Researcher: Which surface does this nanobody cover on its target, a phage tail assembly protein from Acinetobacter?

The target sequence is: MTKNAIATALLSVLVPENAIKPITVEGLGKIGIKLLTAGERSVIYKDNKDLKDVPFFTVVMKETIVDPATGKLALEDLTHQELARLPPDVVDDFVEKAFFLNGFAKRGKEQAEEDLKN

The starting nanobody is: QVQLVETGGGLVQPGGSLRLSCTASGYTYLVLATQWVRQAPGKGLEWLSGITGYSGETEYVDSVKGRFTISRDNAKNTLYLQMNSLQPDDTAVYFCARQDVVGFPKTKLYWGQGTQVTVSS

Modeller: It covers a largely helical surface, with hydrophobic side chains such as Ile44, Phe56 and Phe99, an acidic stretch from Asp89 to Glu96, and a loop carrying Arg107. All structures and binding effects here come from computation, not measurement. Numbering is sequential along each chain, with no antibody scheme, and both chains have a Phe104. Each round is compared with the baseline, the best design so far.

Researcher: What does Tyr54 to His do in the binder's CDR2?

Modeller: It is computed to be about neutral, so the baseline keeps Tyr54. Both rings lie against target Asp89, Asp92 and Asp93, with a backbone hydrogen bond to Glu96. Histidine appears to do the same job.

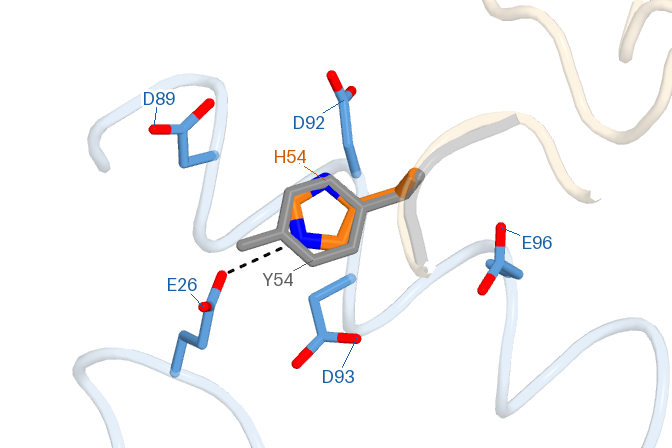
Tyr54 to His, with the old side chain gray, the new one orange, and target residues including Asp89, Asp92, Asp93 and Glu96 blue. The close-ups each come from a single predicted structure, whose polar contacts are dashed; the text follows the consensus of the predictions, so the two can differ.

Researcher: And next door, Ser55 to His?

Modeller: That is expected to hurt badly. Ser55 hydrogen bonds to target Glu96 through both backbone and side chain, while the mutant has no reliable placement. A bulky ring probably cannot stand in for the small hydroxyl.

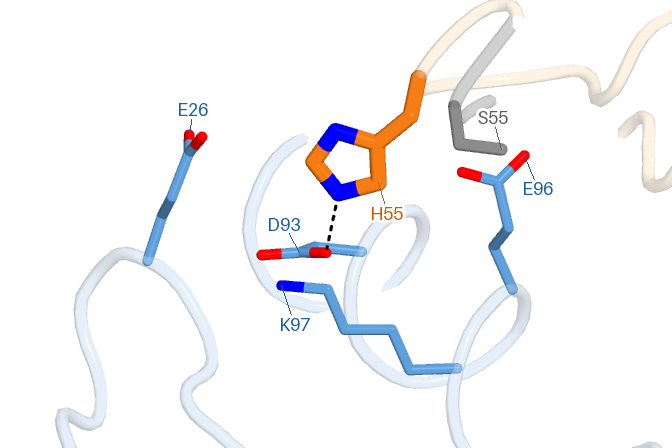
Ser55 to His near target Asp93, Glu96 and Lys97.

Researcher: What about Ser55 to Arg, with Gln99 to Glu and Leu109 to Arg in CDR3?

Modeller: This is a far poorer predicted binder, with no dependable pose. In the baseline, Ser55 bonds to target Glu96, Gln99 bonds to target Gln111, and Leu109 rests on target Asp115. Arginines near acids look attractive, but charge pairing may not make up for a disturbed fit. No single mutation can be blamed.

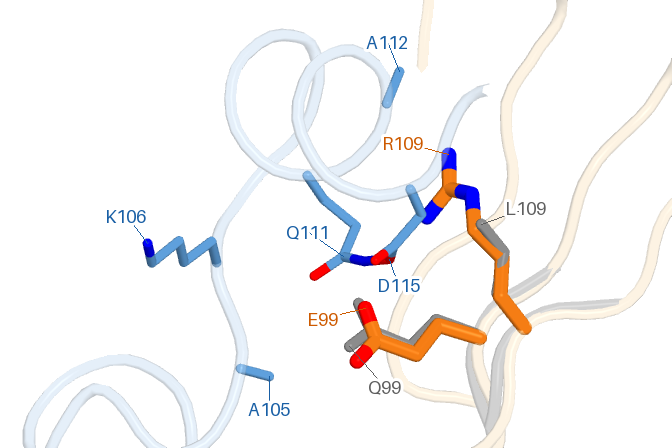
Gln99 to Glu and Leu109 to Arg, overlaid on the earlier pose near target Gln111 and Asp115.

Researcher: How does Gln99 to Tyr fare alone?

Modeller: It is computed to be strongly unfavorable. The glutamine packs against and hydrogen bonds to target Gln111, whereas the mutant cannot be placed with confidence. A rigid ring may not fit where the flexible amide does.

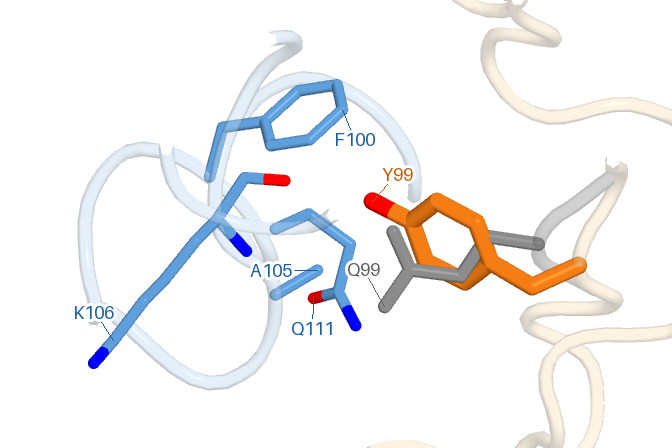
Gln99 to Tyr, overlaid on the earlier pose near target Ala105, Lys106 and Gln111.

Researcher: Suppose the binder takes Tyr54 to Ser, plus Phe104 to Ile and Pro105 to Gly in CDR3.

Modeller: Together they are expected to hurt greatly, and no clear pose emerges. Binder Phe104 normally sits among target Ile44, Tyr45, Phe56, Val60 and Phe104, the last also touched by Pro105, while Tyr54 covers the acidic stretch. Removing two aromatic rings and loosening the loop plausibly costs both packing and shape.

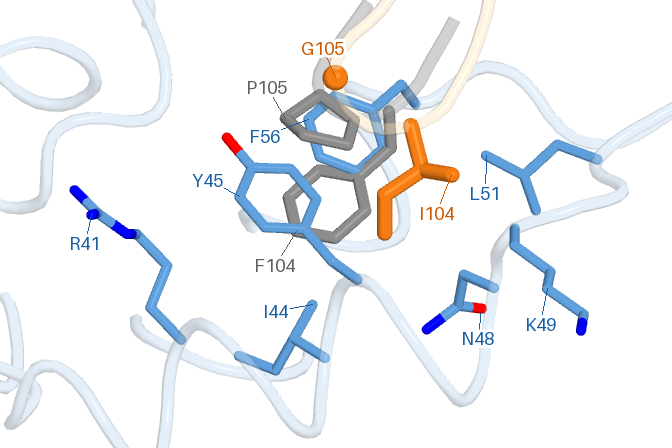
Phe104 to Ile and Pro105 to Gly near target Ile44, Tyr45 and Phe56.

Researcher: What of Leu30 to Gln and Gln35 to Asn in CDR1, with Pro105 to Met?

Modeller: That gives a better predicted binder, and all three enter the baseline. Gln30 keeps leucine's packing on target Asp92 and Val95, and its amide adds a hydrogen bond to the Asp92 backbone. The longer, flexible Met105 reaches target Ile44 as well as Phe104. Position 35 only grazes the target before and after. Meanwhile, binder Gln99 gains target Ala105, and binder Phe104 trades target Phe104 for Asn48 and Val59. This round alone cannot divide the credit.

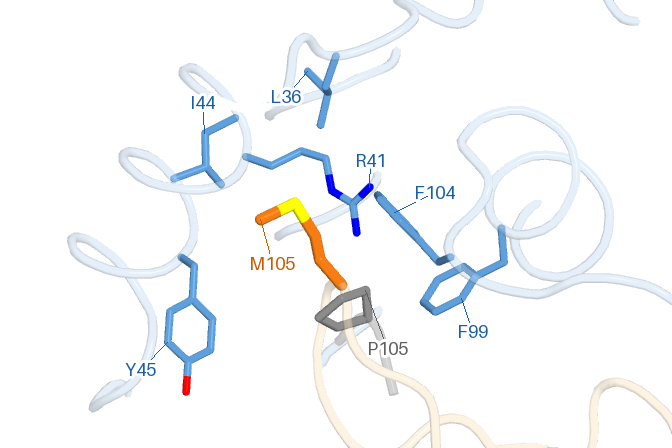
Pro105 to Met near target Arg41, Ile44, Tyr45 and Phe104.

Researcher: And the binder's Phe104 to Ser?

Modeller: It is computed to be highly unfavorable. The ring lies against target Ile44, Tyr45, Asn48, Phe56 and Val59, and with serine the pose becomes uncertain. A small polar group presumably leaves this mostly hydrophobic site unfilled.

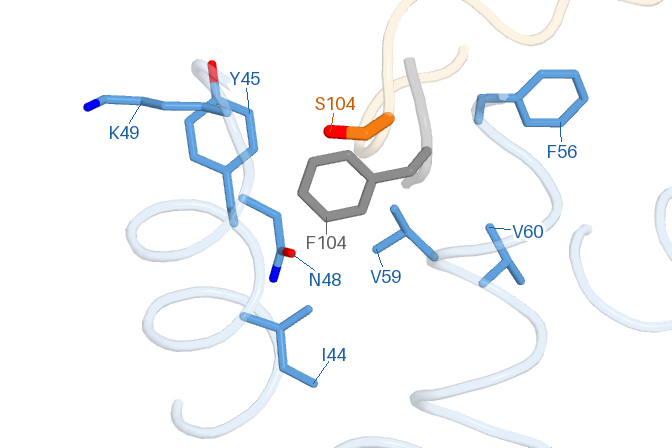
Phe104 to Ser, overlaid on the earlier pose near target Ile44, Tyr45, Phe56 and Val59.

Researcher: What happens with Tyr29 to Phe in CDR1, Ser55 to Gly and Phe104 to Trp?

Modeller: The result is a much poorer predicted binder, lacking a trustworthy pose. The mutations alter the ring touching target Phe56, remove the hydroxyl bonded to target Glu96, and enlarge the ring beside target Ile44 and Tyr45. A lost bond or crowding could each be responsible.

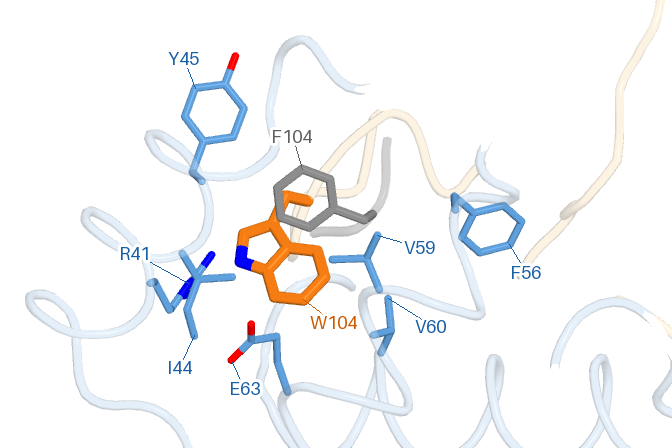
Phe104 to Trp, overlaid on the earlier pose near target Ile44, Tyr45 and Phe56.

Researcher: How about Gln30 to Asn, with Tyr54 to His and Glu57 to Gln in CDR2?

Modeller: They are expected to hurt considerably. The shorter Asn30 leaves target Asp92 and Val95 for Phe56, which binder Tyr29 no longer touches. Uncharged Gln57 loses the salt bridge to target Arg107. His54 keeps its contacts and is about neutral alone in the starting design, so suspicion falls on the other two.

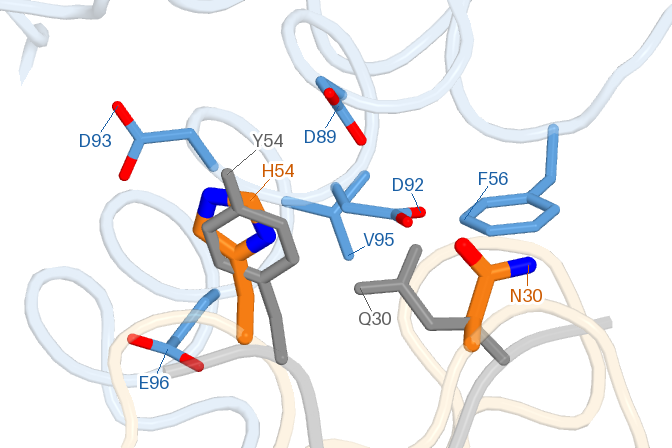
Tyr54 to His and Gln30 to Asn near target Phe56, Asp92, Val95 and Glu96.

Researcher: What does Leu32 to Phe do in CDR1?

Modeller: It is computed to be very unfavorable. Leu32 rests against target Phe99, and the mutant has no convincing placement. The space may suit a branched aliphatic chain better than a broad ring.

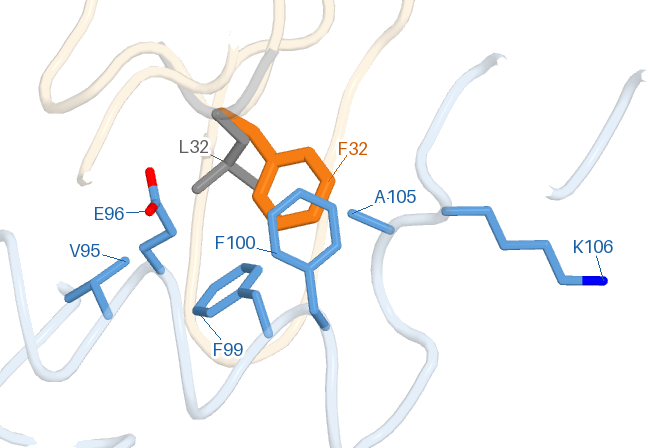
Leu32 to Phe, overlaid on the earlier pose near target Glu96, Phe99 and Phe100.

Researcher: And Met105 to Pro, restoring the starting residue?

Modeller: That makes a far poorer predicted binder. Methionine touches target Ile44 and Phe104, while proline leaves the pose unresolved. This isolates Met105 as important to this baseline, perhaps through its reach. The starting design does have a pose with proline, so the surrounding sequence seems to matter too.

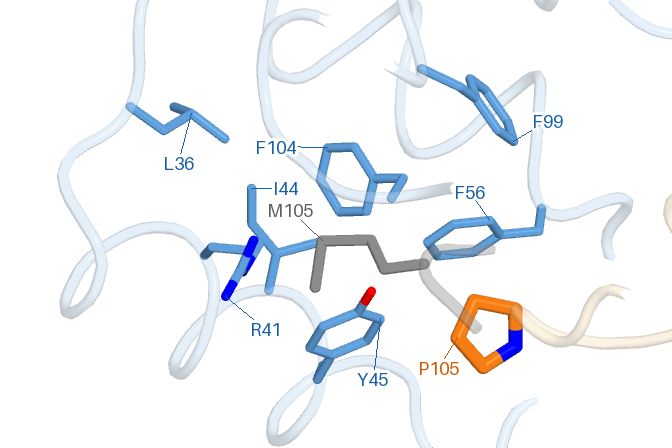
Met105 to Pro near target Ile44, Tyr45 and Phe104.

Researcher: What about Leu32 to Tyr?

Modeller: It is expected to hurt severely. Leucine's packing against target Phe99 again gives way to an uncertain pose. Tyrosine and phenylalanine fare alike, which points to ring bulk or shape more than the hydroxyl.

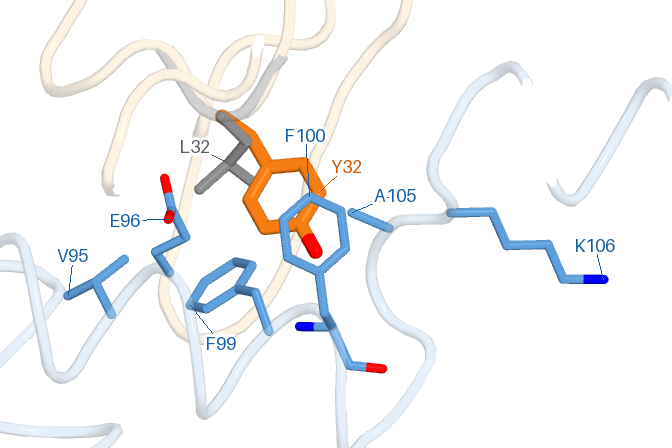
Leu32 to Tyr, overlaid on the earlier pose near target Glu96, Phe99 and Phe100.

Researcher: And one position along, Ala33 to Phe?

Modeller: This mutation is computed to be favorable and joins the baseline. Alanine scarcely reaches target Phe100, whereas the new ring packs against Phe100, Arg107 and Gly108. It appears to fill room that a methyl group leaves empty, so the same ring can suit one position and not its neighbour.

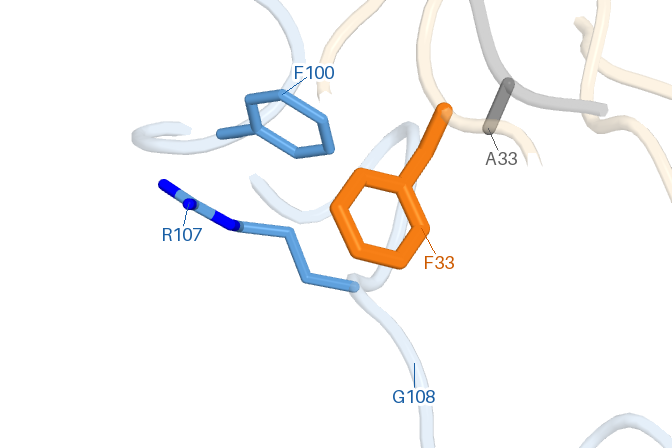
Ala33 to Phe near target Phe100, Arg107 and Gly108.

Researcher: What comes of Tyr29 to Phe and Asn35 to Asp, with Val101 to Ile in CDR3?

Modeller: It is a poorer predicted binder, so the baseline stands. Phe29 still touches target Phe56, and Ile101 keeps valine's contacts with target Phe56 and Phe99. Asp35 loses a faint contact with target Gly108, and binder Met105 loses one it makes with target Arg41 in the current baseline. These small shifts do not clearly explain the result.

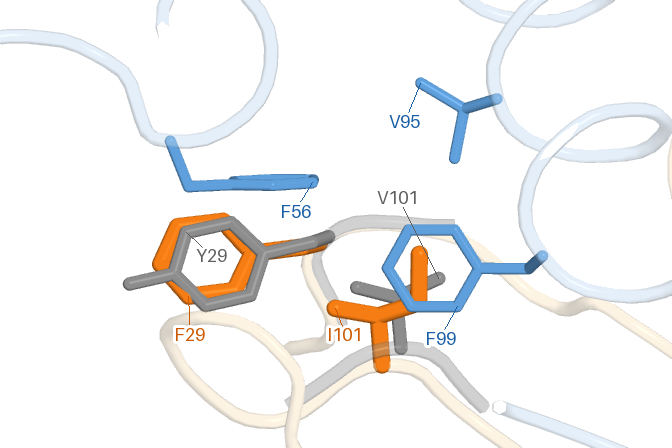
Val101 to Ile and Tyr29 to Phe near target Phe56, Val95 and Phe99.

Researcher: Consider Thr28 to Ser in CDR1, Gln30 to Leu and Met105 to Pro.

Modeller: The combination is computed to be strongly unfavorable. Neither residue at 28 makes a lasting contact. Leu30 keeps the packing but cannot hydrogen bond to the target's Asp92 backbone, and Pro105 retains target Tyr45 and Phe104 while losing Arg41 and Ile44. Binder Thr107 loses its bond to the target's Phe104 backbone, and binder Phe104 shifts from target Asn48 and Val59 to Val60 and Phe104. A new contact between binder Leu32 and target Glu96 apparently cannot compensate.

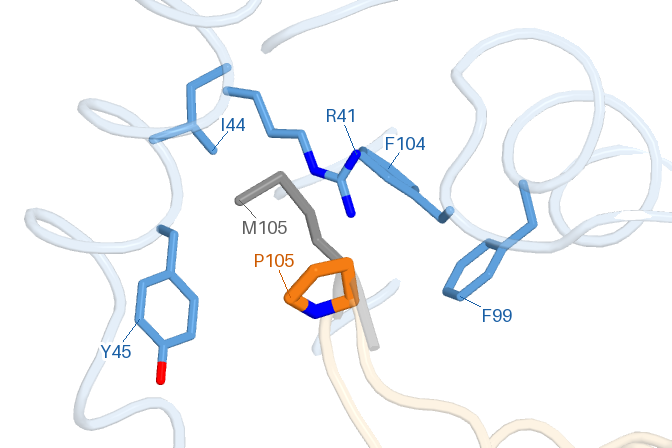
Met105 to Pro near target Arg41, Ile44, Tyr45 and Phe104.

Researcher: What about Tyr29 to Ser, Tyr54 to Asn and Phe104 to Asp?

Modeller: They are expected to hurt heavily, and no reliable pose remains. The binder loses rings that cover target Phe56, the acidic stretch, and the site around Ile44 and Val59. Burying aspartate's charge there is probably costly, though its share is not isolated.

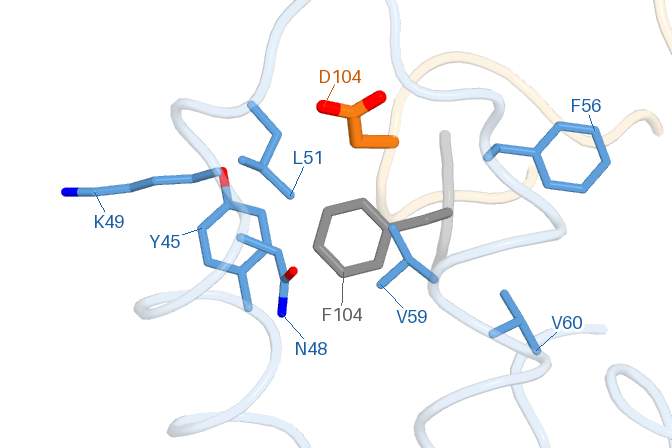
Phe104 to Asp, overlaid on the earlier pose near target Tyr45, Phe56 and Val59.

Researcher: How does Val101 to Trp fare?

Modeller: It yields a much poorer predicted binder. Valine nestles against target Phe56 and Phe99, while the tryptophan mutant has no settled placement. Aromatic neighbours may offer little if the double ring is too large to fit.

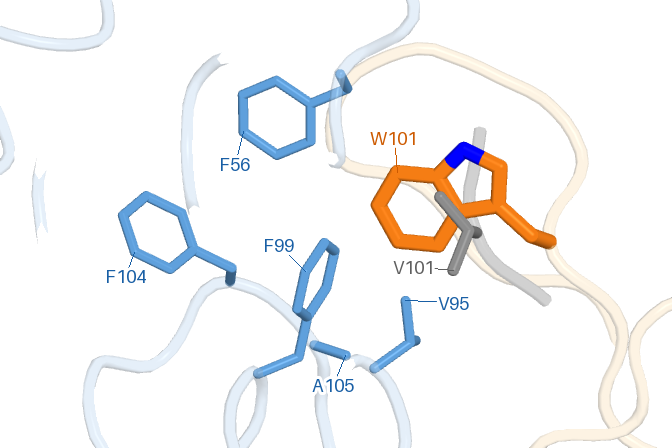
Val101 to Trp near target Phe56, Val95 and Phe99.

Researcher: And the binder's Phe104 to Tyr?

Modeller: Predicted binding is essentially unchanged, and the baseline keeps phenylalanine. Tyrosine retains target Asn48, Phe56 and Val59 and adds a hydrogen bond to the Asn48 backbone, but loses Ile44 and Tyr45. The gain and loss may cancel.

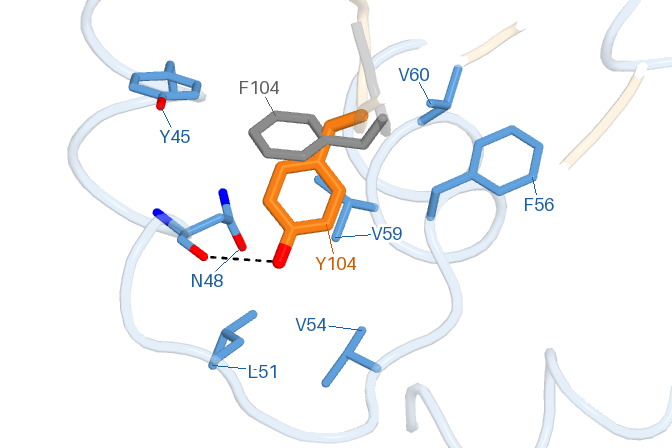
Phe104 to Tyr near target Tyr45, Asn48, Phe56 and Val59.

Researcher: Which design is best overall?

Modeller: The one carrying Leu30 to Gln, Ala33 to Phe, Gln35 to Asn and Pro105 to Met. It is a far better predicted binder than the start, with a confidently modelled interface.

Its sequence is: QVQLVETGGGLVQPGGSLRLSCTASGYTYQVLFTNWVRQAPGKGLEWLSGITGYSGETEYVDSVKGRFTISRDNAKNTLYLQMNSLQPDDTAVYFCARQDVVGFMKTKLYWGQGTQVTVSS

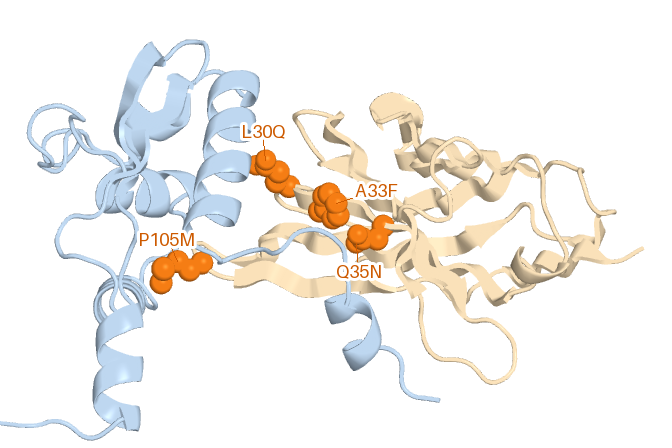
The final complex, with the target pale blue, the binder pale orange, and side chains that differ from the start as orange spheres.

Researcher: So what does this target want from a binder?

Modeller: The predictions favor hydrophobic side chains matched to the available space. In CDR3, that means phenylalanine or tyrosine at 104 against target Phe56 and Val59, methionine at 105 reaching target Ile44, and a compact valine at 101. In CDR1, they favor leucine at 32 against target Phe99 and phenylalanine at 33 against target Phe100.

Around that packing, the favored design places specific polar partners: Gln30 for the target's Asp92 backbone, Ser55 for target Glu96, and Glu57 and Glu59 for target Arg107. Tyrosine or histidine at 54 can cover the acidic stretch. Framework Leu45, Trp47 and Trp111 also meet the target, though no round varies them.

The predictions argue against large rings at binder positions 32, 55, 99 and 101, a small polar residue at 104, and proline at 105. Shortening Gln30 or neutralizing Glu57 also looks risky, although that evidence comes only from combined mutations.